# Shaping a nanobody against a bacterial HEPN domain protein

The target is a bacterial HEPN domain-containing protein, and the sequence used here may be just one domain of it.

Target sequence: MMPHEEWLIKAEHDLQAAVMLKSNSNLLDTSVYHTQQCAEKALKAFLVYHKREIEKTHHLKPLLDACSAIDHEFFILKKDVIFLSPFAAEFRYPGECLIPDESDVMSAITSAEKILYFIKRKFL

Starting nanobody: QVQLQESGGGLVQAGGSLRLSCAASGHSIRFFNVGWFRQAPGKEREFVGAITSIGGSTSYADSVKDRFTISRDNAKNTVYLEMNNLKPEDTAVYYCAANLRVLVDMRRPSPDAYWGQGTQVTVSS

In silico complex, binder last:
Amino acid sequence: MMPHEEWLIKAEHDLQAAVMLKSNSNLLDTSVYHTQQCAEKALKAFLVYHKREIEKTHHLKPLLDACSAIDHEFFILKKDVIFLSPFAAEFRYPGECLIPDESDVMSAITSAEKILYFIKRKFL
Amino acid sequence: QVQLQESGGGLVQAGGSLRLSCAASGHSIRFFNVGWFRQAPGKEREFVGAITSIGGSTSYADSVKDRFTISRDNAKNTVYLEMNNLKPEDTAVYYCAANLRVLVDMRRPSPDAYWGQGTQVTVSS
Repeated sequence: MMPHEEWLIKAEHDLQAAVMLKSNSNLLDTSVYHTQQCAEKALKAFLVYHKREIEKTHHLKPLLDACSAIDHEFFILKKDVIFLSPFAAEFRYPGECLIPDESDVMSAITSAEKILYFIKRKFL
Repeated sequence: QVQLQESGGGLVQAGGSLRLSCAASGHSIRFFNVGWFRQAPGKEREFVGAITSIGGSTSYADSVKDRFTISRDNAKNTVYLEMNNLKPEDTAVYYCAANLRVLVDMRRPSPDAYWGQGTQVTVSS
């Protein structure tokens, strides 16, 4: 199995986890975390496919910038990456974190799938 | 582009079995959800069953449940439809469809899906 395919499988698992967790109103913050993880791993898959070193970052913006340097069409993902970036594991202390509602979760899942689909098409 | 080719159709007596293959070329089938559909003369294309890209979860139309089994072999880049206890009502052209989107309603034909050419299954009484 090729290295970029391993990253894509993990990204797909995160998206499926987000969808499963969406059904429990107590786990919406965990659901959106997995949408961010899906996007992160999908972007890393593209970099691995093009034989770039993966930076040790969990921030989506640097990953998107690296992908855009290879293929300028990645600019189409900018708004989705900005939207998903706050959902990383770096939640602030209680009281400083916005709890996502169901609408936020649905939008996050849509953005994560858009990113994953866009990147998978680059390998066709 | 990914291309799909069904094979394994033919004429079989009621109660018999067939195995259909959906062979992919041009891209790995591993990342596709794959559905089987069928269309009898004069009828609309109907859902038969599907298998997800990850986990290999299967779902089936009620009319074929417990008689048909879908499996995937990613090493052979192929998805199978094993049909047992065939009935004349199963007579149709069978199509496979592959969809790269993870979040898709597999029970409906999708405009984003890649379709095979179809293979005829005829079940005589």

The site is mostly helical. It takes in target residues E5, L8, I9, E12, L15, Q16 and V19 near the N-terminus, and I109, E113, Y117, K120, R121, F123 and L124 near the C-terminus, mixing hydrophobic patches with charges of both signs.

Residues are numbered sequentially along each chain, without an antibody numbering scheme. Each mutant is built on the baseline, the best design so far, and compared with it. All structures and binding effects described here come from computation, not measurement.

## 1. L100→D

What happens when aspartate replaces L100 in the binder's CDR3? The leucine lies against target Y117, K120 and R121, and its backbone hydrogen-bonds to K120.

The mutation is predicted to be strongly deleterious, and no reliable complex emerges. Although K120 and R121 are positively charged, their long stems and the Y117 ring probably form a greasy surface that a short carboxylate cannot cover.

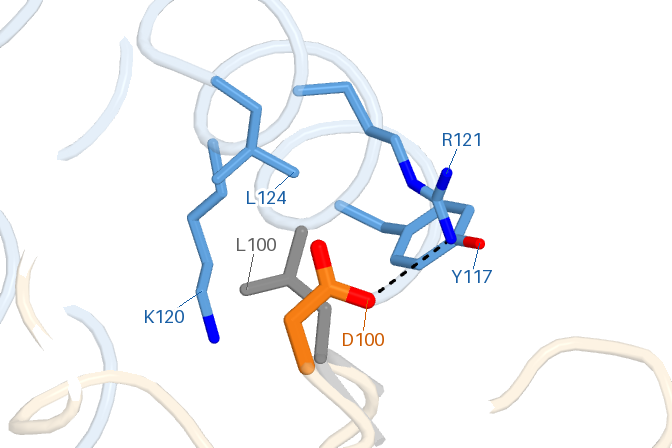
L100→D beside target Y117, K120, R121 and L124, with the old side chain gray, the new one orange and target residues blue. Dashes in these pictures mark polar contacts in a single prediction; the description keeps to bonds found in a majority of the models.

## 2. V102→A

How does alanine compare with V102 in CDR3? The valine touches target E12 and L15 and makes a backbone hydrogen bond to E113.

The mutant ranks higher and becomes the baseline. A102 keeps the E113 bond but gives up the other contacts, while binder F31 loses its backbone bond to target K120. A smaller side chain may let the loop settle more comfortably, though the contacts alone do not explain the gain.

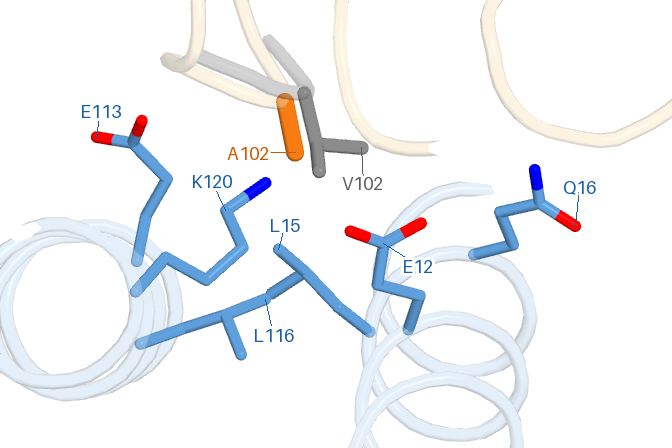
V102→A among target E12, L15, Q16, E113, L116 and K120.

## 3. D112→R

What does reversing the charge of D112 do? This CDR3 aspartate only grazes target Y117.

The change is computed to be unfavorable and is dropped. The arginine finds no lasting partner on the target, although binder F31 regains its bond to K120. An added positive charge may sit poorly near the target's basic C-terminal stretch, or the aspartate may help shape CDR3.

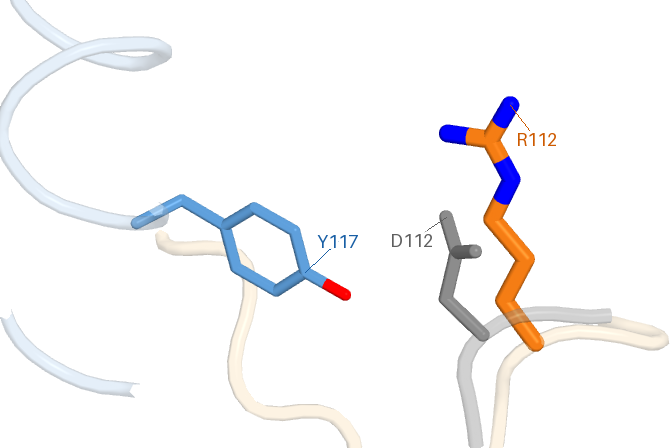
D112→R with target Y117.

## 4. R101→S

What if R101 in CDR3 becomes serine? The arginine forms a salt bridge with target E113 and rests against Y117.

This mutant ranks far lower, and its placement on the target is uncertain. Serine has neither the charge to pair with E113 nor the length to cover the tyrosine ring, so it probably forfeits both interactions.

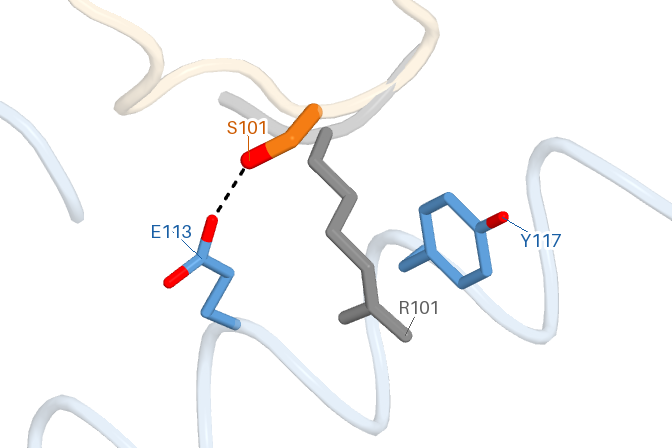
R101→S beside target E113 and Y117.

## 5. R30→G and L103→H

How do glycine at 30 and histidine at 103 fare together? R30 in CDR1 brushes target M1 and I9, while L103 in CDR3 sits against L15, V19 and E113.

The pair is predicted to destabilize the complex severely, leaving no dependable binding geometry. A polar ring may suit the L15 and V19 patch poorly, and glycine may loosen CDR1, but the two effects cannot be separated.

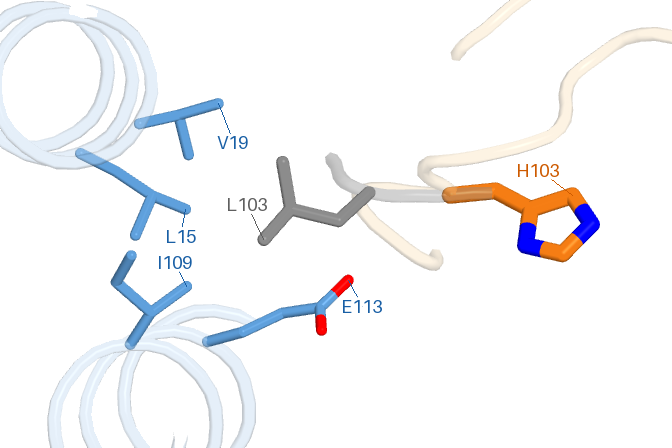
L103→H among target L15, V19, I109 and E113.

## 6. L103→P

What about proline at 103, with no other mutation? The leucine it replaces contacts target L15, V19 and E113.

Affinity is expected to fall. Proline holds no consistent contact, and the nanobody shifts. Binder R30 gains a salt bridge to target E5, and F31 bonds to K120 and reaches F123. Meanwhile, binder H27 loses its hydrogen bond to the F123 backbone, F31 leaves I9, and I54 leaves E12. The leucine probably helps hold the nanobody in position, and proline may also distort the loop.

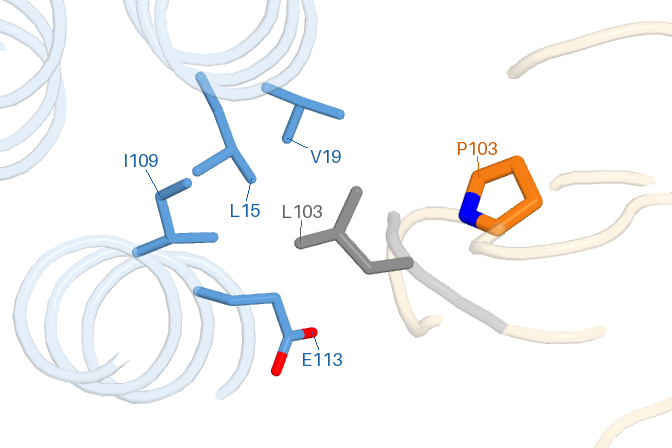
L103→P with target L15, V19, I109 and E113.

## 7. R101→Y

How does tyrosine perform in place of R101, which pairs with target E113 and leans on Y117?

It ranks lower, though the drop is smaller than with serine. Y101 lies against both target residues, and binder L103 gains a backbone hydrogen bond to E113, but the salt bridge is gone. Bulk seems to replace only part of what arginine supplies.

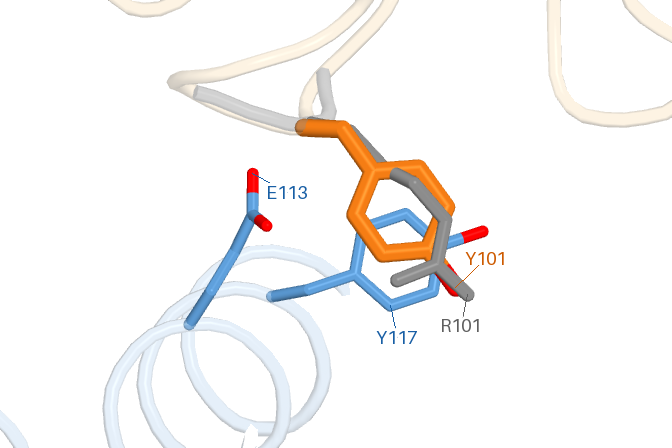
R101→Y next to target E113 and Y117.

## 8. R101→K and L103→I

What comes of two chemically conservative mutations in CDR3? R101 engages target E113 and Y117, and L103 meets L15, V19 and E113.

Together they are computed to be highly unfavorable, and the complex cannot be modelled with confidence. Lysine keeps the charge but lacks arginine's flat guanidinium group, while isoleucine branches closer to the backbone than leucine. Shape may therefore matter as well as chemical class, though either mutation could be responsible.

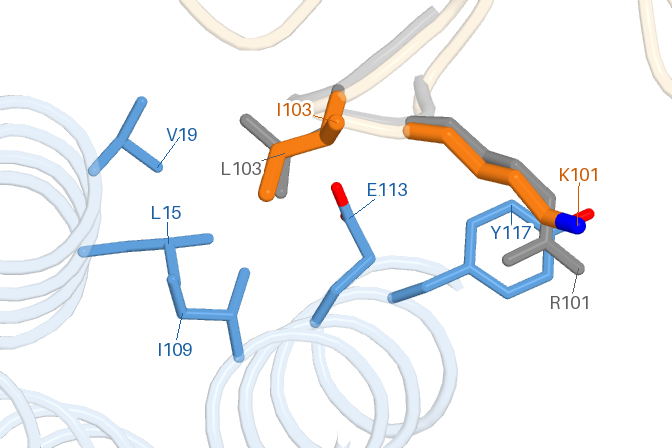
R101→K and L103→I with target L15, V19, I109, E113 and Y117.

## 9. S28→Y

What does an aromatic ring do at position 28 of CDR1? The serine there makes only glancing contact with target E5.

The mutation is predicted to be deleterious. Y28 reaches target L124 and binder F31 recovers its bond to K120, but F31 loses contact with I9. The ring may gain a contact at the rim at the expense of a more useful one nearby.

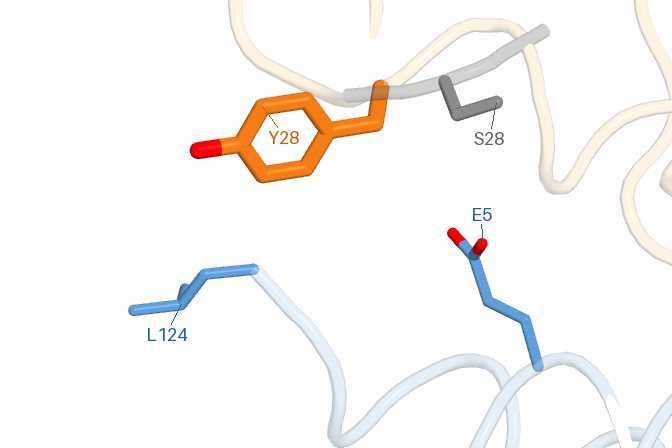
S28→Y with target E5 and L124.

## 10. N33→S and R108→K

What follows from changing N33 in CDR1 to serine and R108 in CDR3 to lysine? Neither original residue touches the target consistently.

The double mutant is predicted to stabilize the complex, and both mutations join V102→A in the baseline. The new residues also stay clear of the target, yet binder F31 regains its backbone bond to K120 and L100 now reaches L124. The benefit is probably indirect, through loop shape, and cannot be assigned to either mutation alone.

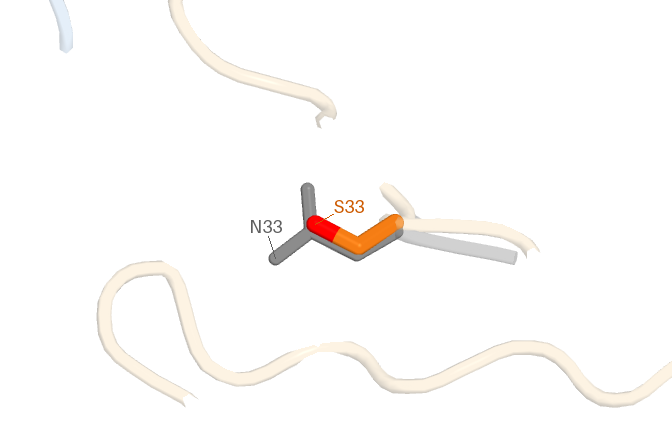
N33→S, with no target residue close enough to be drawn.

## 11. F31→E

How does glutamate fare in place of F31 in CDR1? The ring nestles against target E5, L8 and I9, and the backbone bonds to K120.

This mutation is expected to reduce affinity sharply. The backbone bond survives, but the ring's contacts vanish and the new carboxylate lies close to target E5. Lost hydrophobic contact and repulsion between like charges probably both contribute.

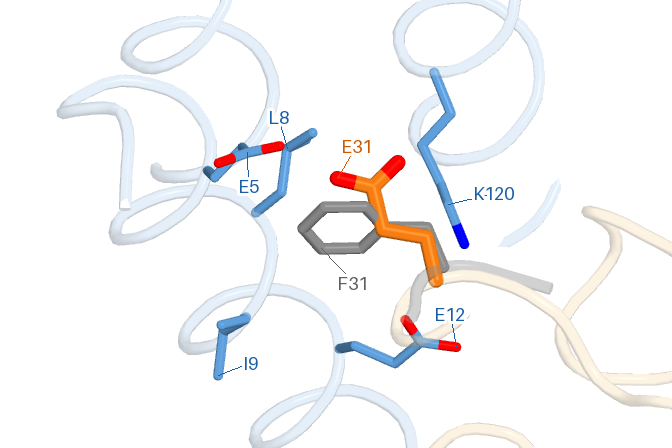
F31→E among target E5, L8, I9, E12 and K120.

## 12. Y114→V

What is the effect of valine at the end of CDR3, where Y114 lightly touches target L124?

The mutant ranks below the baseline. Valine has no regular contact with the target. Elsewhere, binder R101 gains contact with E113, while I54 loses E12. The tyrosine may support the loop or cover the edge of the interface more than its light contact suggests.

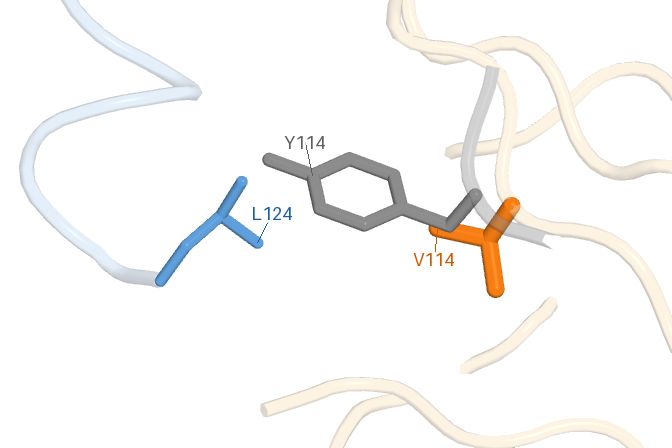
Y114→V with target L124.

## 13. R101→Y and L103→W

What if both of these CDR3 positions become aromatic? In the current baseline, R101 rests on target Y117, and L103 on L15, V19 and E113.

The combination ranks far lower and yields no trustworthy arrangement of the two proteins. R101→Y alone cost less on an earlier baseline, which suggests that tryptophan adds to the damage, perhaps by crowding the space leucine fills. Tryptophan is not tested alone, so this remains an inference.

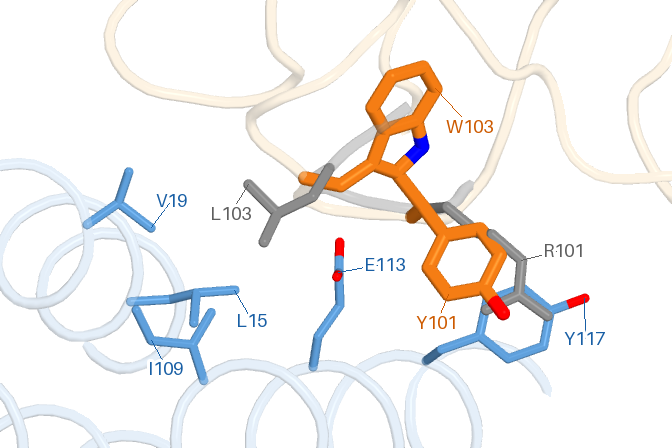
R101→Y and L103→W with target L15, V19, I109, E113 and Y117.

## 14. L100→M

How does methionine compare with L100? The leucine now contacts target Y117, K120, R121 and L124, with a backbone bond to K120.

The swap is computed to be unfavorable, though less so than aspartate. Methionine keeps all the same partners, so the contacts do not explain the loss. Leucine's branched, less flexible side chain may simply fit this surface better.

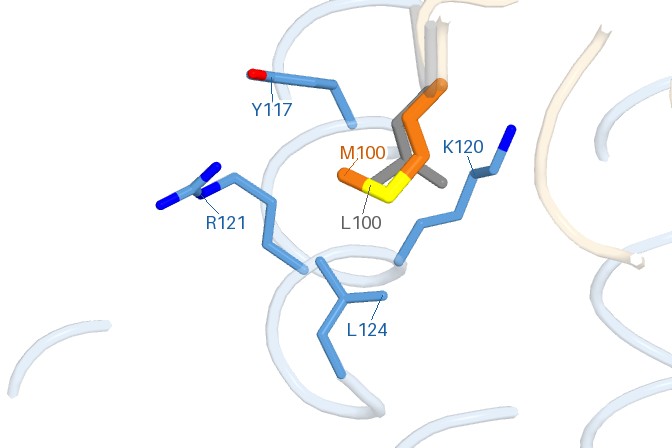
L100→M against target Y117, K120, R121 and L124.

## 15. F32→L

What happens when F32 in CDR1 becomes leucine? In this baseline, the ring just skims target L124.

The mutation is predicted to be neutral, and the baseline keeps phenylalanine. Leucine makes no persistent contact with the target, which suggests that the ring's touch on L124 contributes little.

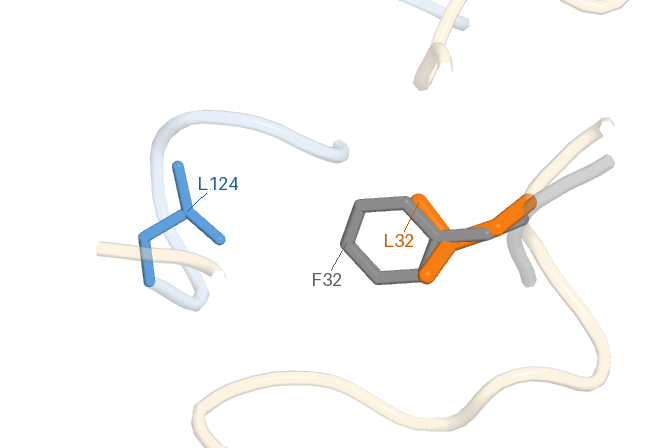
F32→L with target L124.

## 16. M106→F

What does phenylalanine do in place of M106, a CDR3 residue with no sustained target contact?

The mutation is expected to enhance affinity and is kept. F106 also stays off the target, but target L15 changes partners, gaining binder I54 in CDR2 and losing L103. The ring may adjust how the loops sit together, though the contacts give no clear cause.

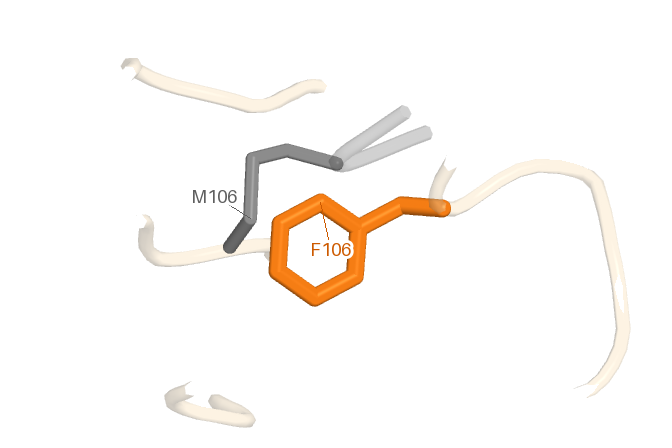
M106→F, with no target residue near enough to be shown.

## What does this target want from a binder?

The best design overall carries N33→S, V102→A, M106→F and R108→K. It ranks far higher than the starting nanobody, and its interface is predicted with confidence.

Final sequence: QVQLQESGGGLVQAGGSLRLSCAASGHSIRFFSVGWFRQAPGKEREFVGAITSIGGSTSYADSVKDRFTISRDNAKNTVYLEMNNLKPEDTAVYYCAANLRALVDFRKPSPDAYWGQGTQVTVSS

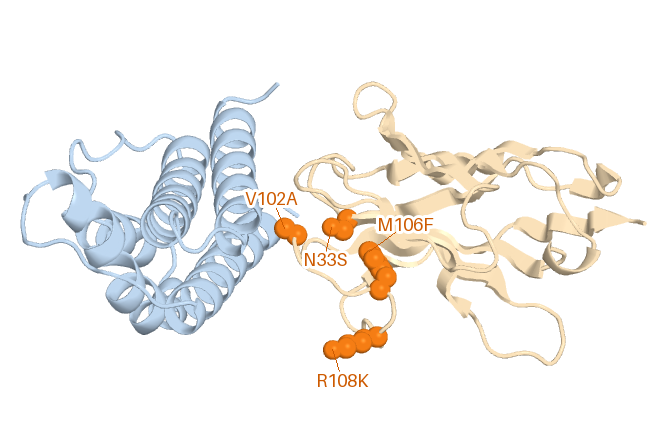
The whole final complex, with the target pale blue, the binder pale orange and the side chains that differ from the start as orange spheres.

The predictions favor an interface carried by CDR3 positions 100 to 103 and by F31 in CDR1. Position 100 prefers leucine against target Y117, K120, R121 and L124. Position 101 prefers arginine, which can both pair with E113 and lie on Y117. A small alanine suits 102, whose backbone bonds to E113, and leucine suits 103, beside V19 and E113. At 31, a hydrophobic ring covers target L8 and I9 and the flanking E5 and E12.

Around this core in the final model, binder S53 hydrogen-bonds to target E12 and I54 touches E12, L15 and Q16, although neither is tested by mutation. Near the rim, the predictions favor keeping binder S28, D112 and Y114, while 32 tolerates leucine.

They disfavor acidic side chains at 31 and 100, loss of the arginine at 101, and proline at 103. Even similar replacements in the core tend to rank lower. The predicted gains come instead from trimming one side chain and from changing loop residues that do not themselves touch the target.